Designing a minibinder against a Nitrospirota deaminase

A valine on a strand of the target offers a binder two things: a hydrophobic side chain to cover and a backbone available for hydrogen bonding. It belongs to a CMP/dCMP-type deaminase domain-containing protein from Nitrospirota. All structures and outcomes here are computed predictions, judged at the interface, rather than measurements.

Target sequence: MTDADFMRLAIQAAWQGLEKGEMPFGASIVRRGQVVAVAHNSAKANLDTTSHAEVQAIREASRQVKALELTGATLYATCEPCPMCFTACLWAKLGRIVYACRIEDAAQSGIWQIPISSGQMKQLGRSTIKLVGGVLREESLKLFESWSRGETRPGT

Starting minibinder, 64 residues: DLEEKVKKAIKTEEFKKMSTSQRVLVEMFLEALKSGDKEKQKEFDDFLKEEGKFTIEELLKRLS

Folding the sequences together gives this model.
Amino acid sequence: MTDADFMRLAIQAAWQGLEKGEMPFGASIVRRGQVVAVAHNSAKANLDTTSHAEVQAIREASRQVKALELTGATLYATCEPCPMCFTACLWAKLGRIVYACRIEDAAQSGIWQIPISSGQMKQLGRSTIKLVGGVLREESLKLFESWSRGETRPGT
Amino acid sequence: DLEEKVKKAIKTEEFKKMSTSQRVLVEMFLEALKSGDKEKQKEFDDFLKEEGKFTIEELLKRLS
Repeated sequence: MTDADFMRLAIQAAWQGLEKGEMPFGASIVRRGQVVAVAHNSAKANLDTTSHAEVQAIREASRQVKALELTGATLYATCEPCPMCFTACLWAKLGRIVYACRIEDAAQSGIWQIPISSGQMKQLGRSTIKLVGGVLREESLKLFESWSRGETRPGT
Repeated sequence: DLEEKVKKAIKTEEFKKMSTSQRVLVEMFLEALKSGDKEKQKEFDDFLKEEGKFTIEELLKRLS
């Protein structure tokens, strides 16, 4: 299993969320070669603006491994984590974040994002977390394209 | 065949009530069946057993 394979889990979760009317974001967490969480945005279903895919995945992973700290785990996100989700990753002690799309890609599709990158958050927070972007970016962009055509255009 | 059985299982109400992890791992197993990728079929079944708490065989037994 590669980073791309684990990102596909996150992308598939995002498609499931989109089919239910959620925002098109997914995440997966892998620890020691094992999948310990797969989640999508559930803000509408939970009536909870903090129920982003990354936060949901962290909650599930902690319950699965029965630990507060996810040391040595990698989070895969279909989009670059916002400042809330990046900070959640730091509190969970994740070793690595892999993302497909950037915050700018979401913004260009009409999804407002706090304009603070994970790179900026890492630098200012003096974090050692590893960041890898662009993994399956084109596949993840299709989520935003589908969302934009179904939700933002009258009469379509 | 196994592909058709998994396709039918995904359409059941019991499957729809499963966790996101369970549903995604089963769907990725189906994609590995469609592509003929035996290594990924085994890997997704193993992840499903560990994270999802059942194998594909167990799923089909329960839902058929």

That valine is Val38. The binder's third helix lies against it and against the target helix bearing Leu9, Gln12 and Gln16, while its fourth helix reaches target Met1, Asp5 and Val35. Each variant edits the baseline, the best binder so far, and is compared with it.

1. What happens with arginine in place of Glu50 and phenylalanine in place of Leu63? Predicted binding is weaker. On the fourth helix, Arg50 turns a glancing contact with target Gln34 into packing and a hydrogen bond, while position 63, on the fifth, stays off the target. These contacts do not explain the decline, and the baseline stands.

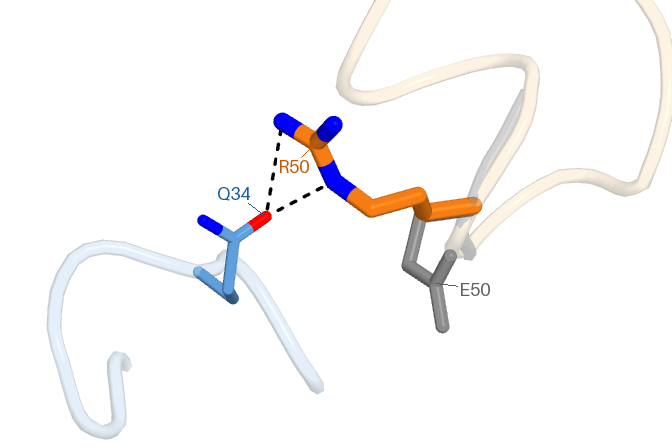
Arginine in place of Glu50 beside target Gln34, with the old side chain gray, the new one orange and the target blue. The close-ups each come from a single predicted structure, whose polar contacts are dashed; a bond that most other predictions lack is treated as absent in the text.

2. How does the third helix take asparagine in place of Ser21 and valine in place of Met28? The variant is far less likely to bind, by the model, and is set aside. Binder Ser21 hydrogen-bonds to the target's Val38 backbone and Glu60, and Met28 rests on target Leu9 and Gln12. The variant cannot be placed reliably, so its contacts are unknown and neither edit can be singled out.

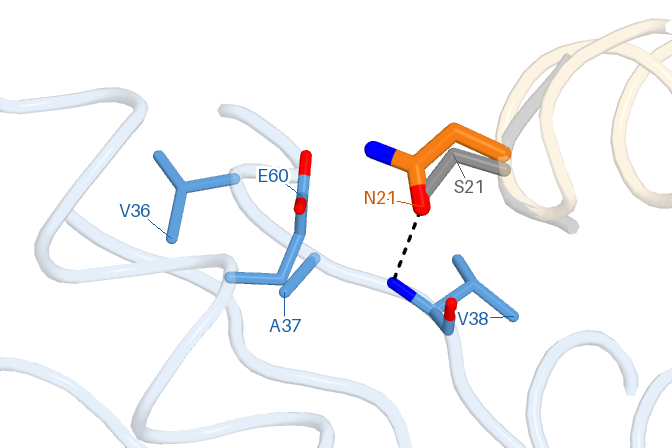
Asparagine in place of Ser21, near target Val38 and Glu60.

3. What about alanine in place of Ser21 and glutamine in place of Glu27? The pair is predicted to weaken binding greatly and is dropped. Ala21 still touches target Val38 but has no hydroxyl for hydrogen bonding. Farther along the third helix, Gln27 leans on target Gln12 without glutamate's bonds to Gln12 and Gln16. Losing both sets of polar links probably outweighs binder Thr20's new contacts with target Ala13 and His40.

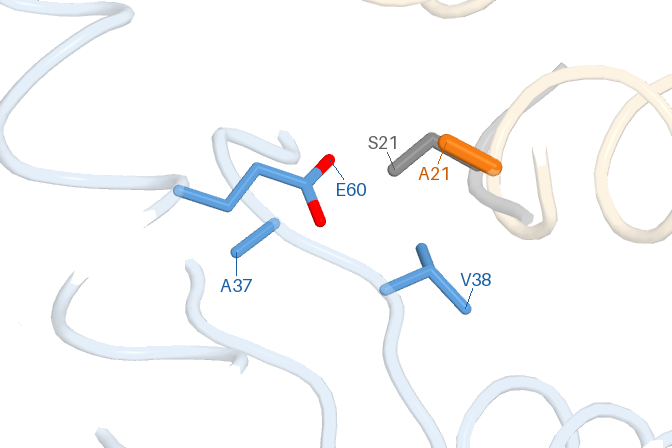
Alanine in place of Ser21, beside target Ala37, Val38 and Glu60.

4. What follows from lysine in place of Arg23 and aspartate in place of Met28? Predicted binding is much weaker, and the baseline stays. Arg23, on the third helix, hydrogen-bonds to target Gln16, but the variant has no dependable position for comparison. Setting aspartate's charge against hydrophobic target Leu9 is a plausible cost, though lysine may contribute too.

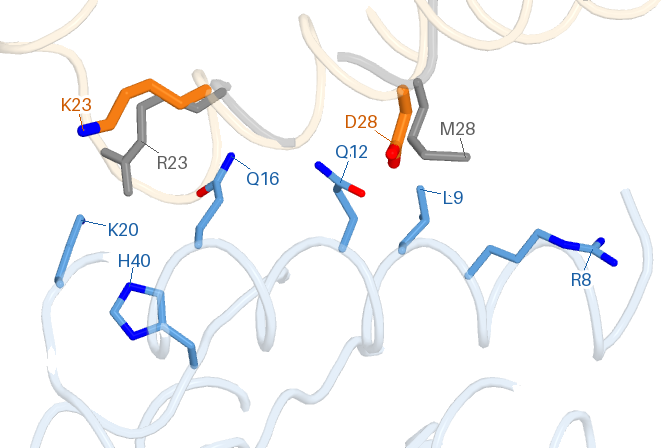
Aspartate in place of Met28 and lysine in place of Arg23, overlaid on the baseline pose near target Leu9, Gln12, Gln16 and Lys20.

5. How does the binder fare with proline in place of Glu50 and serine in place of Lys53? It is inferior by the score, so neither edit is kept. Pro50 grazes target Gln34 and Gln64 as glutamate does, and loop residue 53 gives up a faint contact with Gln64. Binder Glu51 also stops packing against target Val36, perhaps because the neighbouring proline distorts the helix.

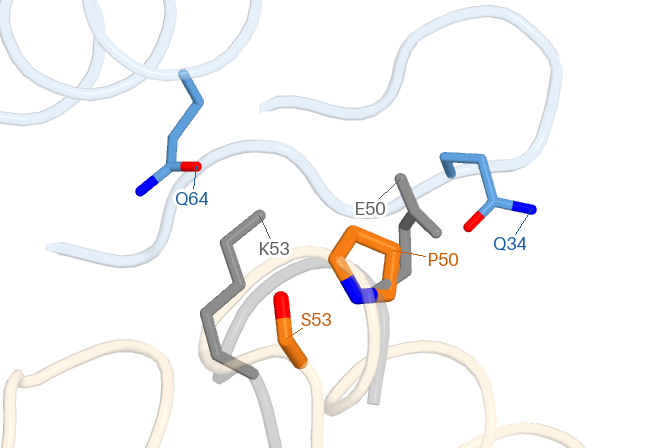
Proline in place of Glu50 and serine in place of Lys53, with target Gln34 and Gln64.

6. What comes of tryptophan in place of Val24 and isoleucine in place of Glu43? The edits are predicted to be severely damaging and are discarded. Val24, on the third helix, nestles among target Leu9, Gln12, Ala13 and Val38, while Glu43, on the fourth, meets target Met1. No trustworthy arrangement emerges for the variant. A bulky indole may well overfill valine's space, although that edit is not tested alone.

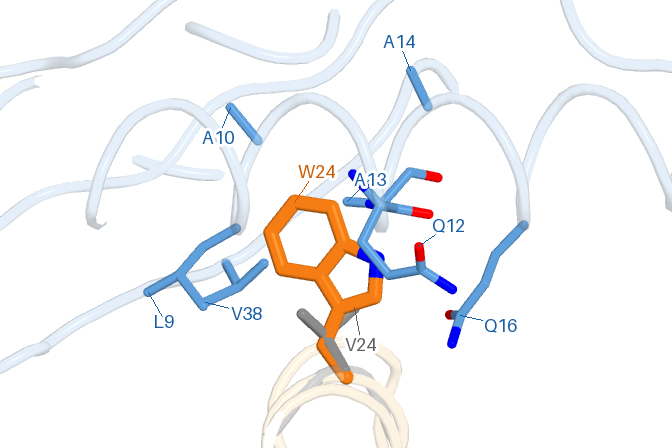
Tryptophan in place of Val24, overlaid on the baseline pose among target Leu9, Gln12, Ala13 and Val38.

7. What if the binder has glycine in place of Lys40, leucine in place of both Glu43 and Glu51, and aspartate in place of Lys53? It is much less likely to bind, by the model, and the baseline holds. Gly40, on the fourth helix, forfeits a salt bridge to target Asp5. Both leucines keep the old packing, but Leu51 cannot hydrogen-bond to target Gln64, and Asp53 makes no lasting contact. Binder Met28 and Phe44 also lose their packing on target Leu9 and Met1, respectively. The missing polar links and a helix loosened by glycine could both matter.

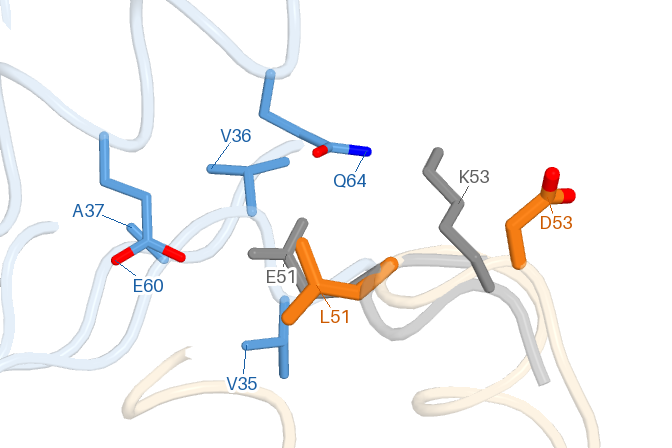
Leucine in place of Glu51 and aspartate in place of Lys53, near target Val36, Glu60 and Gln64.

8. What is the effect of tryptophan in place of Arg23 and tyrosine in place of Lys40? The variant is far inferior by the score and goes no further. The original side chains supply a hydrogen bond to target Gln16 and a salt bridge to target Asp5. Neutral rings may suit those polar partners poorly, but the predicted complex is too uncertain to show it.

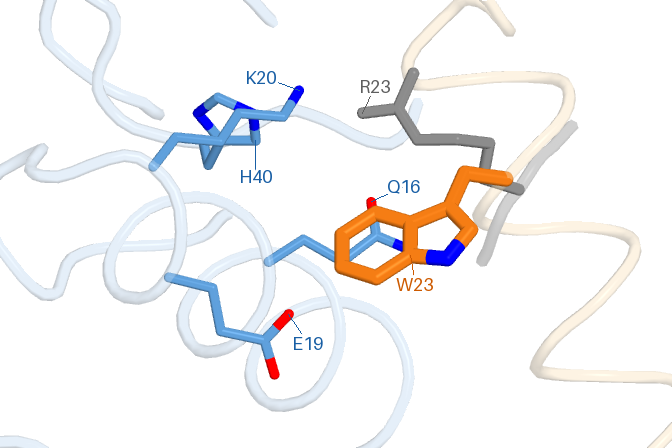
Tryptophan in place of Arg23, overlaid on the baseline pose near target Gln16, Glu19, Lys20 and His40.

9. How about phenylalanine in place of Glu43 and aspartate in place of Glu51? This is predicted to weaken binding, leaving the baseline unchanged. Phe43 reaches target Phe6 as well as Met1, but binder Phe47 loses both, suggesting that the rings compete for one patch. The shorter Asp51 only brushes target Gln64, without glutamate's hydrogen bond there or its packing on target Val36.

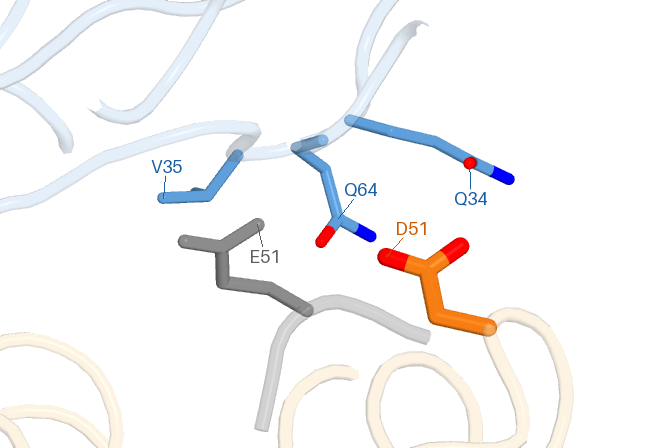
Aspartate in place of Glu51, with the old binder overlaid on the new pose near target Gln34, Val35 and Gln64.

10. What happens with valine in place of Thr20 and asparagine in place of Glu51? Predicted binding is stronger, and both edits enter the baseline. On the third helix, Val20 covers target Val38, Ala39 and His40 as threonine does, with a methyl replacing the hydroxyl. Asn51 trades the bond to target Gln64 for bonds to the backbone of target Val35 and Val36, and removes a negative charge near target Glu60. Either the more hydrophobic packing or the neutral amide could account for the gain.

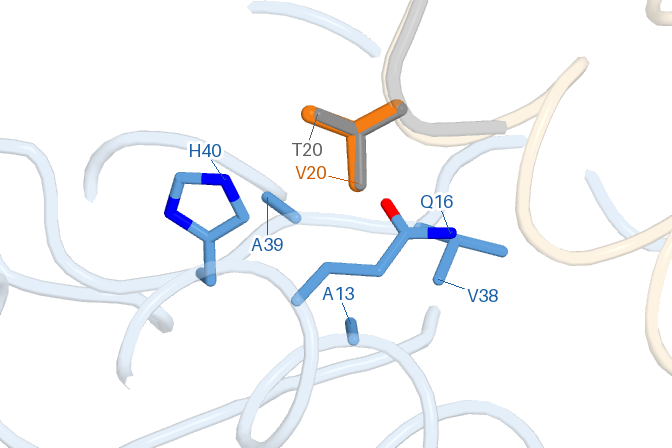
Valine in place of Thr20, against target Val38, Ala39 and His40.

11. What results from isoleucine in place of Val24, leucine in place of Glu43, lysine in place of Glu50 and arginine in place of Lys53? The set is predicted to be highly damaging and is not retained. In the baseline, positions 50 and 53 only skim the target, Glu43 meets target Met1, and Val24 is closely surrounded. The variant's placement is unresolved. Crowding at 24 would fit variant 6, though both variants also make position 43 hydrophobic.

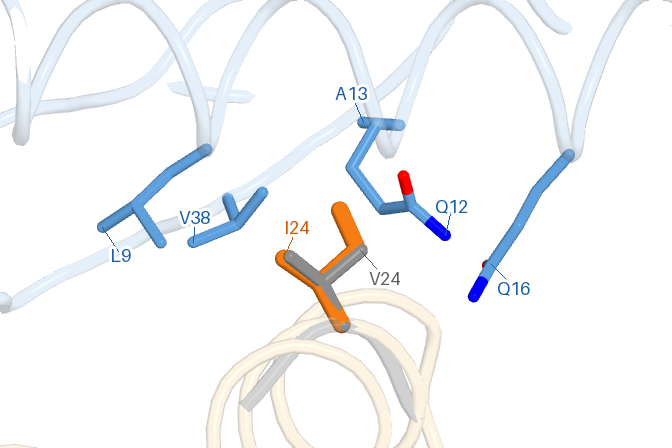
Isoleucine in place of Val24, overlaid on the baseline pose among target Leu9, Gln12, Ala13 and Val38.

12. How does the binder respond to alanine in place of Glu27 and leucine in place of Phe47? It is less likely to bind, by the model, so the baseline remains. Ala27 touches target Gln12 but loses the hydrogen bonds to Gln12 and Gln16. On the fourth helix, Leu47 keeps target Met1 and Val35 but not Phe6, and binder Glu43 and Phe44 lose some packing too. New bonds from binder Arg23 to target Gln16 and His40 apparently do not compensate.

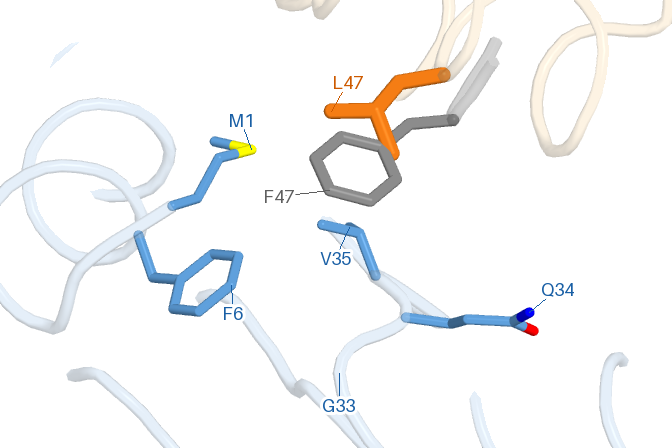
Leucine in place of Phe47, near target Met1, Phe6 and Val35.

13. What about methionine in place of Ser21 and threonine in place of Met28? Predicted binding is far weaker, and both are dropped. Met21 spreads over target Val35, Ala37 and Val38 but sacrifices serine's backbone bond. Thr28 retains target Leu9 and loses Gln12, which also loses its bond to binder Glu27. Wider packing seems a poor exchange for these hydrogen bonds.

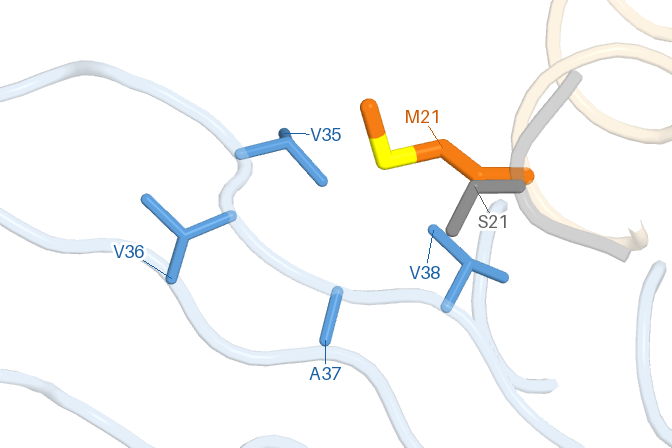
Methionine in place of Ser21, along target Val35 to Val38.

14. What follows from threonine in place of Ser21 and lysine in place of Arg62? The pair is predicted to be advantageous and joins the baseline. Thr21 preserves the bond to the target's Val38 backbone, adds packing on Ala37 and bonds to Glu60, although binder Asn51 loses its bond to target Val36. Position 62, on the fifth helix, has no stable contact before or after, so threonine's pairing of a hydroxyl with a methyl is the likelier cause, though it is not isolated.

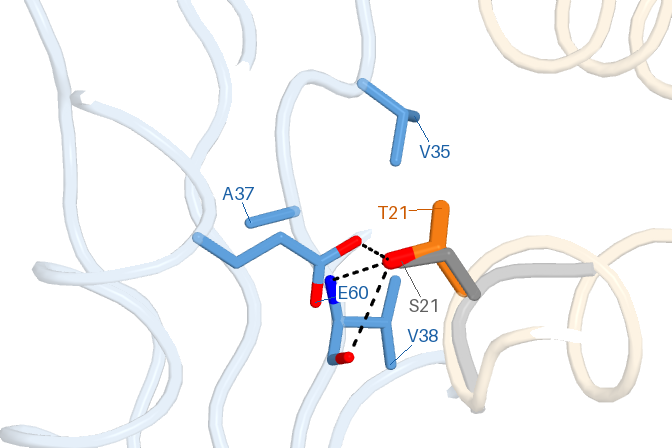
Threonine in place of Ser21, beside target Ala37, Val38 and Glu60.

15. What comes of leucine in place of Glu27, phenylalanine in place of Met28, proline in place of Lys40 and leucine in place of Phe44? They are predicted to weaken binding sharply, and none is kept. In the baseline, Glu27 bonds to target Gln12 and Gln16 and now pairs with target Arg153, Lys40 pairs with target Asp5, and Met28 and Phe44 share target Leu9. The variant yields no credible complex. Removing both charges and putting proline in a helix are possible reasons.

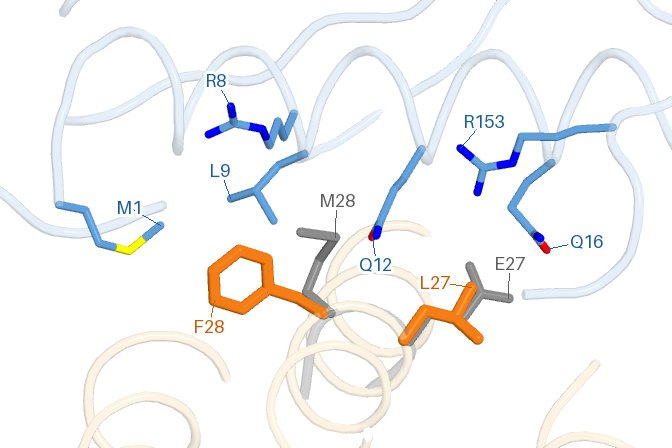
Leucine in place of Glu27 and phenylalanine in place of Met28, with target Leu9, Gln12, Gln16 and Arg153.

16. What is the effect of arginine in place of Glu27 and alanine in place of Glu43? The variant is inferior by the score and is set aside. Arg27 touches target Gln12 and bonds to the backbone of target Thr156, but abandons both glutamine bonds and the Arg153 salt bridge, probably an unfavorable trade. Ala43 scarcely reaches target Met1, and binder Thr21 slips off target Ala37.

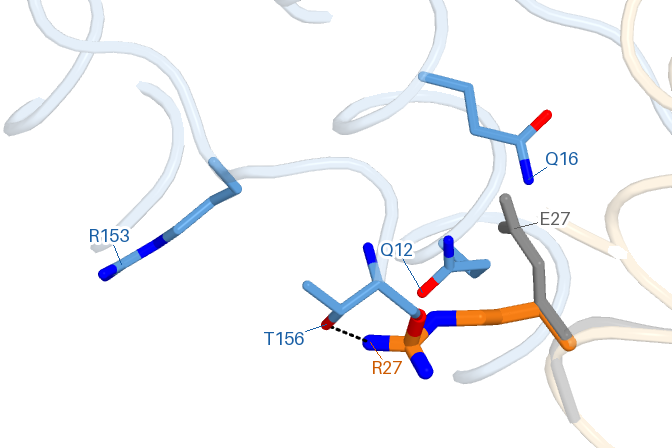
Arginine in place of Glu27, with target Gln12, Gln16, Arg153 and Thr156.

17. What happens with alanine in place of Val24, valine in place of Met28, leucine in place of Phe47 and lysine in place of Glu50? The variant is more likely to bind, by the model, and all four edits carry forward. Ala24 only lightly touches the surface valine presses against, and Val28 keeps target Leu9 while exchanging Gln12 for Arg8. Leu47 holds target Met1 and Val35 but releases Phe6 and Gln34, and Lys50 makes no persistent contact. Binder Val20, Arg23 and Leu25 gain packing on target Ala13, Gln16 and Leu9, respectively, though Arg23 and Glu27 each lose a hydrogen bond and Thr21 leaves target Ala37. Smaller side chains may let the third helix settle more snugly. Val28, Leu47 and Lys50 each appear in a rejected variant, so Ala24 or the combination may be responsible.

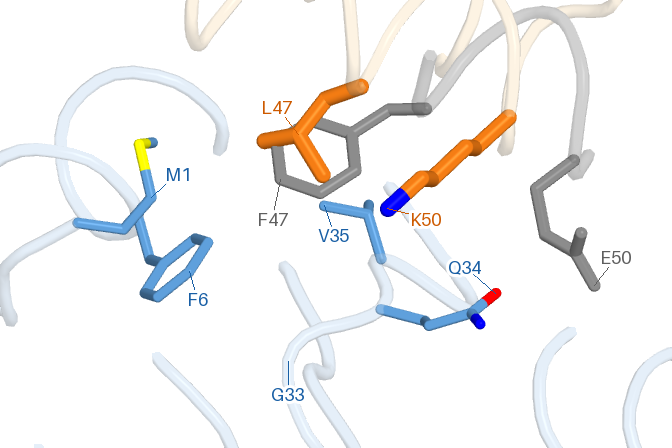
Leucine in place of Phe47 and lysine in place of Glu50, near target Met1, Phe6, Gln34 and Val35.

Variant 17 is the best design overall, with predicted binding far stronger than at the start.

Final sequence: DLEEKVKKAIKTEEFKKMSVTQRALVEVFLEALKSGDKEKQKEFDDLLKKNGKFTIEELLKKLS

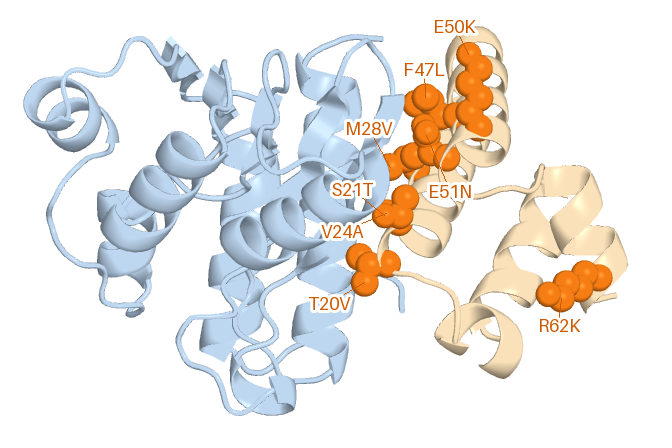
The whole final complex, with the target pale blue, the binder pale orange and the side chains that differ from the start as orange spheres.

Because the edits come in groups, the target's preferences at single positions are inferences. On the binder's third helix, the predictions favor valine at 20 over target Val38, Ala39 and His40, and a small hydroxyl side chain at 21, preferably threonine, for the Val38 backbone and Glu60. They favor a small residue at 24, aliphatic side chains at 25 and 28 against target Leu9, arginine at 23 beside target Gln16, and glutamate at 27 for target Gln16 and Arg153.

On the fourth helix, they favor lysine at 40 opposite target Asp5, hydrophobic residues at 44 and 47 around target Met1, and asparagine at 51 for target Gln34 and the Val35 backbone. No variant that replaces binder Glu43 comes out ahead. The predictions argue against enlarging position 24, removing the hydroxyl at 21 or the charges at 27 and 40, placing an acid at 28, and putting proline or glycine into the fourth helix.